# Shaping a nanobody interface on a Pantoea DUF1120 protein

The surface that the nanobody covered on its target, a DUF1120 domain-containing protein from Pantoea, consisted of β-strands bordered by loops. The strands presented a tryptophan among threonines, histidines and charged side chains, while the loops were rich in serine.

Target sequence: MKHPLLLTLVVTACLLTGTAARAECQIQLSEATIAYAPVTRGELLSCPGNSLTSSELRLCDTRHLDITVSCDRSTPITLAFNSAAKDSSHYRFGNGGQATLILHDVFIDNQPVTIDSAGQRGAEMAFTPGSTLRFWQNNAPALGRVLRGKVSITSWISSKETRVNEAQTWELNGAFVTGNPAN

Starting nanobody: DVQLVESGGGLVQPGGSLRLSCAASGRTYGVPGMGWFRQAPGKAREFVVAIDLFGKIKDAVSLEGRFTISRDNAKNTVYLQINSLRPEDTAVYYCASTFSPNREDFVLEEQYVYWGQGTLVTVSS

Predicted starting complex, target first:
Amino acid sequence: MKHPLLLTLVVTACLLTGTAARAECQIQLSEATIAYAPVTRGELLSCPGNSLTSSELRLCDTRHLDITVSCDRSTPITLAFNSAAKDSSHYRFGNGGQATLILHDVFIDNQPVTIDSAGQRGAEMAFTPGSTLRFWQNNAPALGRVLRGKVSITSWISSKETRVNEAQTWELNGAFVTGNPAN
Amino acid sequence: DVQLVESGGGLVQPGGSLRLSCAASGRTYGVPGMGWFRQAPGKAREFVVAIDLFGKIKDAVSLEGRFTISRDNAKNTVYLQINSLRPEDTAVYYCASTFSPNREDFVLEEQYVYWGQGTLVTVSS
């Protein structure tokens, strides 16, 4: 009963640009590691939206990162998040869990932009496995040197996997990437 | 943090159609499902249909496909199109939001955290 779940999300910024004639960009995050306090199944069940009939139990706290992409010249900045896929929309979190990352409050060179994922546009957009987020302004691809935005992270663990006799650790490792077309 | 406001209810004739709207203000970050429930006079509230952030839908089998949900993420609004209205469709229709990422949980009323006040649909016989 007193064996807490140890939950850790590790996110790495990755530079995938910069060896060609195109813009070179760097990604900075407000945190490289997001750790949750240890939690029991009973504590998870007290969170709004979780119940005994839930197949997935949400971690009570949605977590937040600030992300900055700084490029050496004006370019159509892109973003993707690379991590193990659970399905077409979710990333794996530990054994049987999942996570969603939503980009929002995005500005390029201090101007607000809309986010495009596979032809769908909005002020907020989920990262999905295998997809690249692109940015639009004034009905055209947004160009700029500095992108700033916020990433909100929601995680779930399988209800079956919370019935444990010992402390268990769930982990997600991934990297934000930006890819200018020179590669 | 999320407030849901339904609109579009009213009096309609049998065989008619009606479109309900549910506008969300504020938004939980994650995989928010939004759905419709209804409660006829003297009956328990029952699941109608729901849609997740990625456009995947869960329907109530008993409603024979007469209820169609759609979602406009730019407006934070879901719509319920009700076709071929019958007198037994008379009910208060409630919009609700769930944090569950699993469509199989969408039928479960206890999975929904935020609820609107409801909009009345009356089908005259």

Residues are numbered sequentially along each chain, not by an antibody scheme. All structures and mutational effects came from computation, and none was measured. Each mutant was made from, and compared with, the current lead, initially the starting nanobody.

## The CDR1 and CDR2 contacts

The first mutant combined Tyr29 to Asp with Lys56 to Tyr. In CDR1, Tyr29 had rested against target His104, Glu124 and Ser152, with a backbone hydrogen bond to Thr154; in CDR2, Lys56 had only grazed target Ser88 and Ser89. Predicted affinity was essentially unchanged, and neither mutation was kept. Asp29 brushed target Thr62, and Tyr56 found no stable partner. The nanobody shifted, exchanging some CDR3 contacts for others, which may have offset the loss of the ring at position 29.

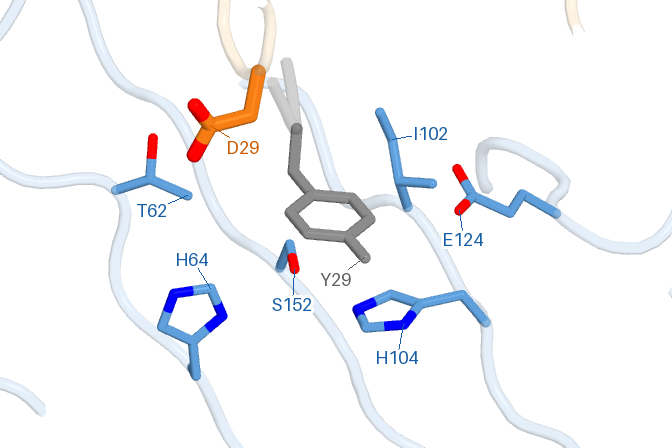
Binder Tyr29 to Asp near target Thr62, His104 and Glu124, with the old side chain gray, the new one orange and target residues blue. The close-ups each come from a single predicted structure, whose polar contacts are dashed; some don't hold up in repeat predictions, and the text doesn't count them.

Tyr29 to Phe removed the hydroxyl from the same ring and was paired with Phe54 to Leu. Binder Phe54 had lain against target Ser89, His90, Ala126 and Thr128. The modelled interface deteriorated severely, and the pair was discarded. The nanobody could not be placed reliably, leaving no contacts to show which mutation was responsible.

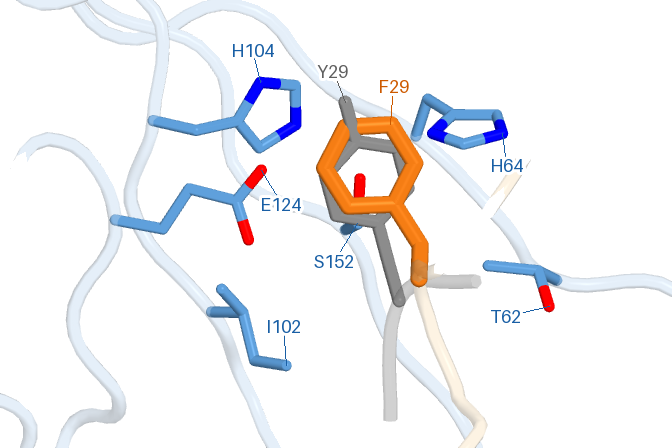
Binder Tyr29 to Phe, with target His104, Glu124 and Ser152.

Arg27 to Lys and Lys56 to Arg exchanged basic residues that had made only glancing contact, the former with target Glu124 and the latter with Ser88 and Ser89. This mutant matched the current lead in silico and was not adopted. Lys27 made no lasting contact, Arg56 formed a salt bridge with target Asp87, and binder Leu53 met target Ile102. A peripheral salt bridge may gain little over leaving both charges in water.

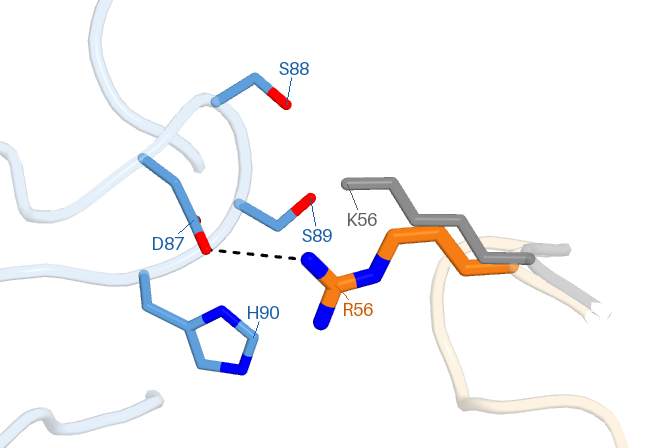
Binder Lys56 to Arg beside target Asp87, Ser88 and Ser89.

Phe54 to Leu was then made alone, replacing the ring that spanned target Ser89, His90, Ala126 and Thr128. Predicted affinity fell steeply, so Phe54 stayed. Leucine still reached target Ser89 and Thr128 but not His90 or Ala126, and binder Asp105 lost its bond to the backbone of target Ser55. Hydrophobicity alone seemed insufficient at this site, which probably suited a broad, flat ring. The mutation could also account for the earlier result with Tyr29 to Phe.

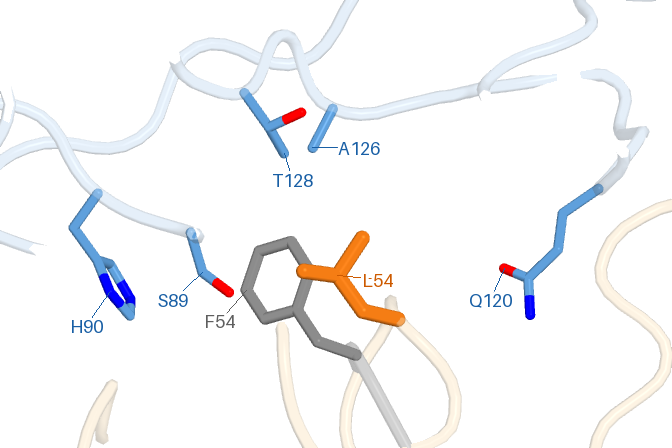
Binder Phe54 to Leu among target Ser89, His90, Ala126 and Thr128.

Tyr29 to Glu and Gly30 to Glu placed adjacent acids in CDR1. The tyrosine had covered target His104, Glu124 and Ser152, whereas the glycine had scarcely reached Ile102, Thr154 and Trp156. The modelled interface was no better or worse, and the current lead stood. Glu29 lay along target Ile102 and His104 and made a backbone hydrogen bond to Glu124, while Glu30 met target Thr62. These contacts may have balanced the repulsion between binder Glu29 and target Glu124.

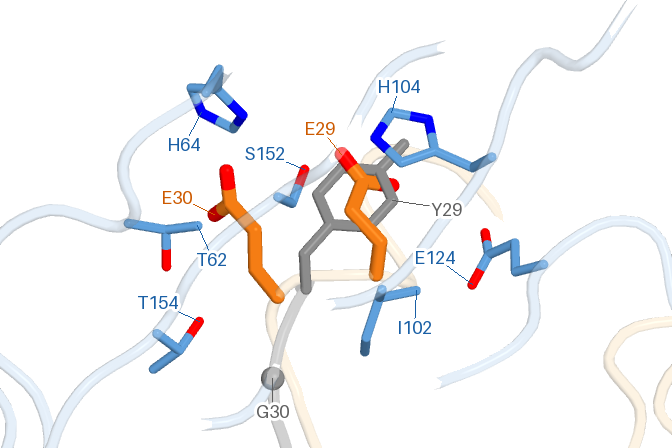
Binder Tyr29 to Glu and Gly30 to Glu, with target Thr62, Ile102, His104 and Glu124.

## Around target Trp156 and Ser55

Val31 to Gln was combined with Asp105 to Leu. Val31 had sat against target Thr100 and Trp156, and Asp105, in CDR3, had hydrogen-bonded to both the side chain and backbone of target Ser55. The mutant underperformed badly in silico and was dropped. No dependable pose emerged. Either a polar amide beside the tryptophan or the loss of the serine's partner could have been costly, but the effects could not be separated.

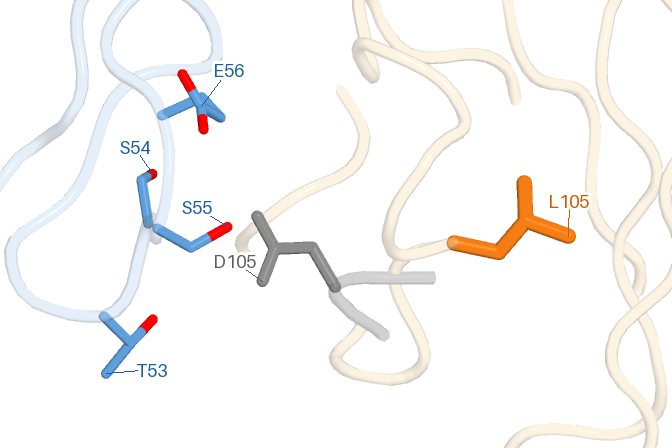
Binder Asp105 to Leu near target Ser54, Ser55 and Glu56, with the mutant laid onto the current lead's pose.

Lys56 to Tyr was next paired with Pro101 to Leu. The lysine had skimmed target Ser88 and Ser89, and the CDR3 proline had fitted against target Glu56, Gln98 and Trp156. A large decrease in predicted affinity followed, and neither was retained. Tyr56 again had no stable contact, while Leu101 kept target Gln98 and Trp156 but traded Glu56 for His90. Since Tyr56 had been tolerated in another pairing, the likelier cause was a bulky, branched side chain in a partly polar site.

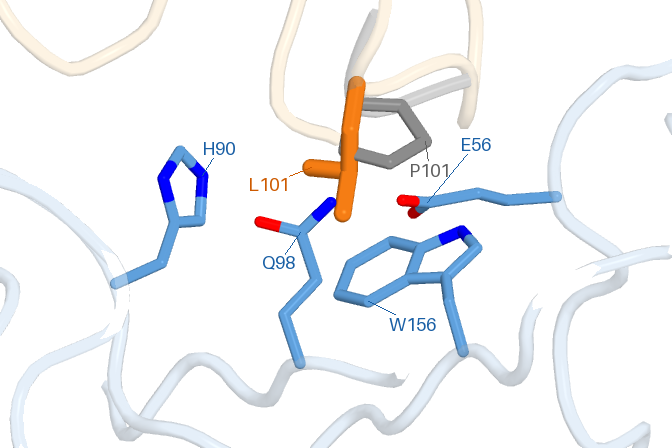
Binder Pro101 to Leu, with target Glu56, His90, Gln98 and Trp156.

Val31 to Ile enlarged the residue lying on target Thr100 and Trp156. Its companion, Phe99 to Leu, replaced a CDR3 residue that had leaned on target Arg58 and made a backbone hydrogen bond to Trp156. Predicted affinity rose, and this mutant became the current lead. Leu99 preserved both interactions, whereas Ile31 had no persistent contact with the target. The contacts therefore did not explain the gain, and neither mutation could be credited alone.

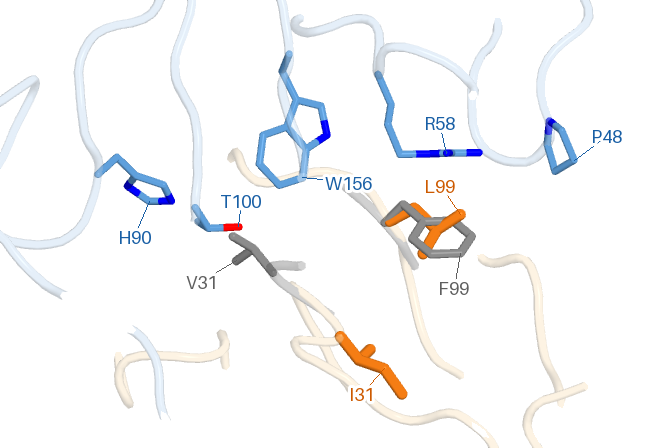
Binder Phe99 to Leu and Val31 to Ile around target Arg58, Thr100 and Trp156.

## The patch at target Ser89 and His90

In the new lead, Phe54 touched target Thr100 as well as Ser89, His90, Ala126 and Thr128, and binder Asn102 hydrogen-bonded to target Ser55. With Phe54 to Ser and Asn102 to Glu, the modelled interface deteriorated sharply, and both were rejected. Ser54 offered only a hydrogen bond to target Ser89. Glu102 bonded to target Gln98 but brought its charge close to Glu56. Lost packing and repulsion may both have contributed.

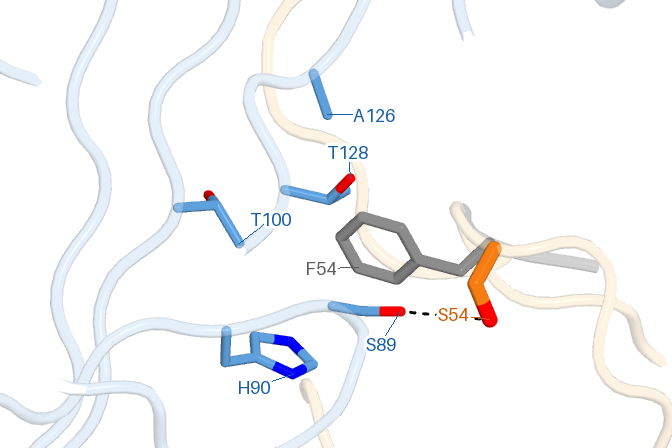
Binder Phe54 to Ser, with target Ser89, His90, Thr100, Ala126 and Thr128.

Phe54 to Val altered the same contact, together with Leu108 to His at a CDR3 position that had lightly touched target Thr53. This mutant underperformed in silico and was set aside. Val54 reached only target Ser89, and His108 had no consistent partner. Incomplete coverage of the patch was again the probable cause, although the penalty was milder than with leucine and so did not simply track side-chain size.

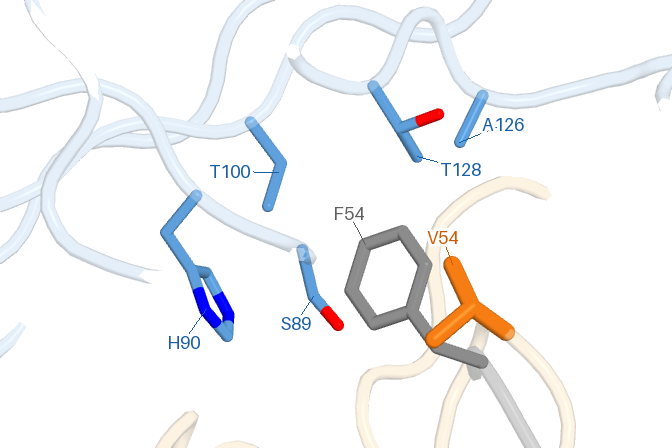
Binder Phe54 to Val facing target Ser89, His90 and Thr128.

## CDR3 at target Ser55, Glu56 and Gln98

Ser100 to Met and Pro101 to Ser changed neighbouring binder residues. The serine had made marginal contact with target Trp156, and the proline had nestled against Glu56, Gln98 and Trp156. Predicted affinity increased, and both mutations were carried forward. Met100 stretched across target Gly49, Glu56, Arg58 and Trp156. Ser101 stayed against the tryptophan while hydrogen-bonding to target Glu56 and Gln98, with a further backbone bond to Glu56. Added packing and better-satisfied polar groups plausibly outweighed the contacts that binder Gln111 lost. Serine could also supply side-chain bonds that leucine at position 101 could not, though its contribution was not isolated.

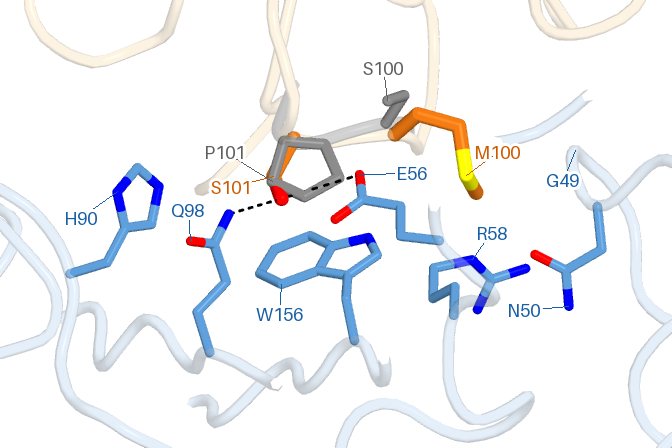
Binder Ser100 to Met and Pro101 to Ser, with target Gly49, Glu56, Arg58, Gln98 and Trp156.

Gly30 to Asp was made alongside Asp105 to Glu. Gly30 had just reached target Ile102 and Glu124, while Asp105 had lain against target Ser54 and bonded to Ser55, close to the like charge of Glu56. Predicted affinity held level, and the current lead was retained. Asp30 met target Thr62 and Glu105 kept the serine interactions, although binder Asn102 and Leu108 lost contacts. The serine loop appeared to accept a carboxylate of either length.

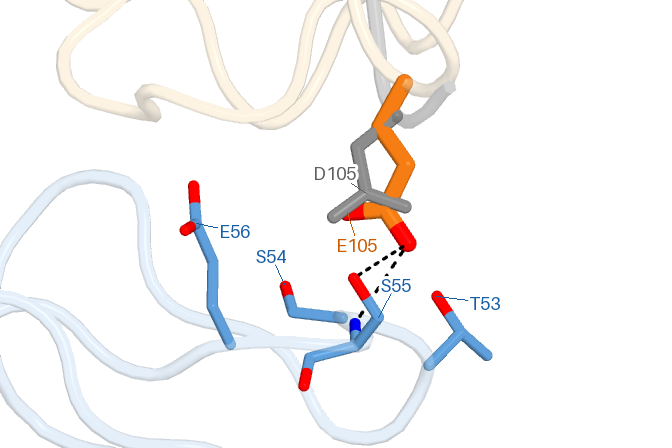
Binder Asp105 to Glu beside target Ser54, Ser55 and Glu56.

## Across the strands, from target Ile102 to Arg58

Gly30 to Ser and Leu53 to Val affected binder residues that had both grazed target Ile102, along with Glu124 and Ala126, respectively. The mutant performed much like the current lead in silico and was not taken further. Ser30 brushed target Thr62, and Val53 made no sustained contact. Small gains and losses elsewhere apparently cancelled, suggesting that neither position bore much of the interface.

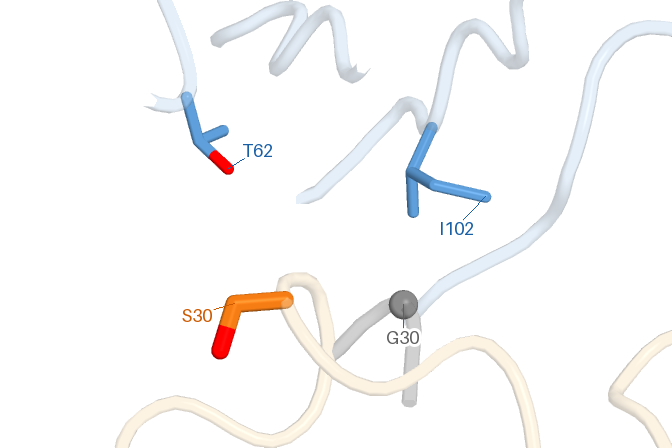
Binder Gly30 to Ser, with target Thr62 and Ile102.

Pro32 to His, made alone, replaced a CDR1 residue that had rested on target Trp156. The modelled interface improved, and the mutation entered the current lead. His32 kept the tryptophan contact, extended over target Thr100 and Thr154, and hydrogen-bonded to Thr100. The imidazole probably suited this surface because it offered both a flat face for packing and a polar nitrogen for a threonine hydroxyl.

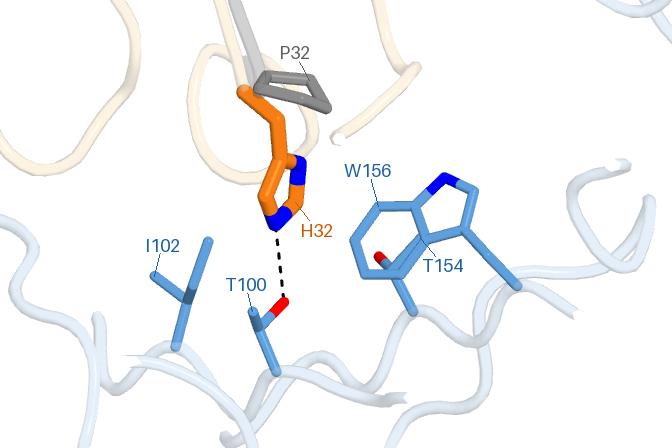
Binder Pro32 to His near target Thr100, Thr154 and Trp156.

Tyr29 to Ser was paired with Leu99 to Lys. In this lead, Tyr29 had contacted target His64, His104 and Ser152, with a backbone bond to Glu124; Leu99 had lain against target Arg58, with a backbone bond to Trp156. Predicted affinity fell greatly, and the mutant was discarded. Ser29 only skirted target Ile102 and Glu124. Lys99 kept the leucine's contacts, but binder Met100 lost its packing against target Gly49, Leu57 and Arg58. Because earlier mutants had tolerated losing the tyrosine, a positive charge beside the arginine was a likely cause, although a cost from Ser29 could not be excluded.

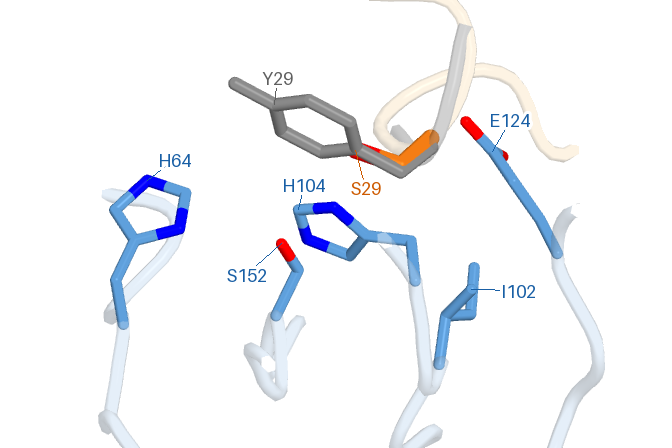
Binder Tyr29 to Ser, with target His64, Ile102, His104, Glu124 and Ser152.

Leu99 to Glu changed the same neighbour of target Arg58 and Trp156, while Gln111 to Ile replaced a CDR3 residue that had hydrogen-bonded to target Ser54. The mutant outperformed the current lead in silico and replaced it. Glu99 formed a salt bridge with target Arg58 and retained the backbone bond to Trp156, whereas Ile111 made only faint contact with target Gly49 and Ser54. Charge complementarity would fit the opposite results with lysine and glutamate, but neither was tested alone.

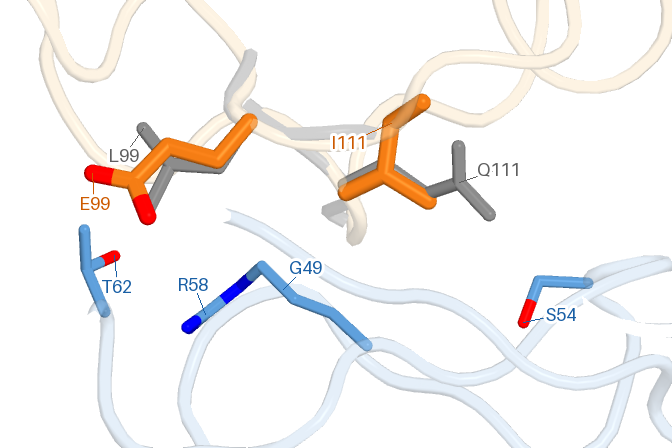
Binder Leu99 to Glu and Gln111 to Ile, with target Gly49, Ser54 and Arg58.

## The interface as a whole

That mutant was the best design overall, with a confidently modelled interface and a predicted affinity far above that of the starting nanobody. It carried Val31 to Ile, Pro32 to His, Phe99 to Glu (by way of Leu), Ser100 to Met, Pro101 to Ser and Gln111 to Ile.

Final nanobody: DVQLVESGGGLVQPGGSLRLSCAASGRTYGIHGMGWFRQAPGKAREFVVAIDLFGKIKDAVSLEGRFTISRDNAKNTVYLQINSLRPEDTAVYYCASTEMSNREDFVLEEIYVYWGQGTLVTVSS

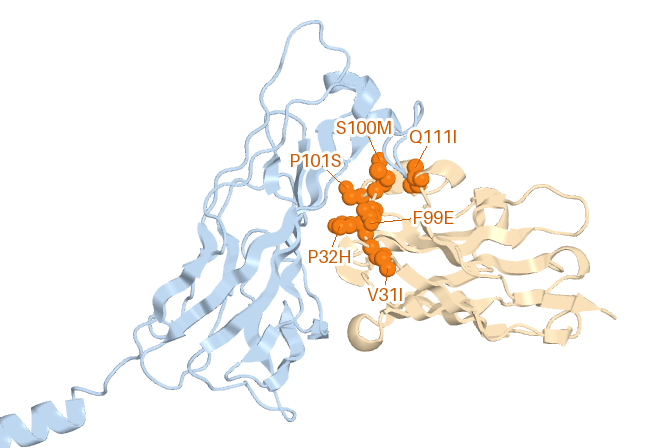
The final complex, with the target pale blue, the binder pale orange and side chains that differ from the start as orange spheres.

The predictions favored a binder with phenylalanine at position 54, covering the patch around target Ser89 and His90, and histidine at 32, bridging target Thr100 and Trp156. Single mutations supported both preferences. Paired mutations pointed, less certainly, to an acid at binder position 99 opposite target Arg58, a long, flexible hydrophobic residue at 100 against target Trp156, and a small hydrogen-bonding residue at 101 for target Glu56 and Gln98. The favored models also kept Asn102 and a carboxylate at 105 as partners for target Ser55.

Binder positions 27, 30, 53 and 56 tolerated some substitutions without predicted gain, and position 29 accepted acids. The predictions argued most clearly against removing the ring at binder position 54. On the weaker evidence of paired mutations, they also disfavored a positive charge at 99, a bulky aliphatic residue at 101, an acid at 102 beside target Glu56, and glutamine at 31 combined with leucine at 105.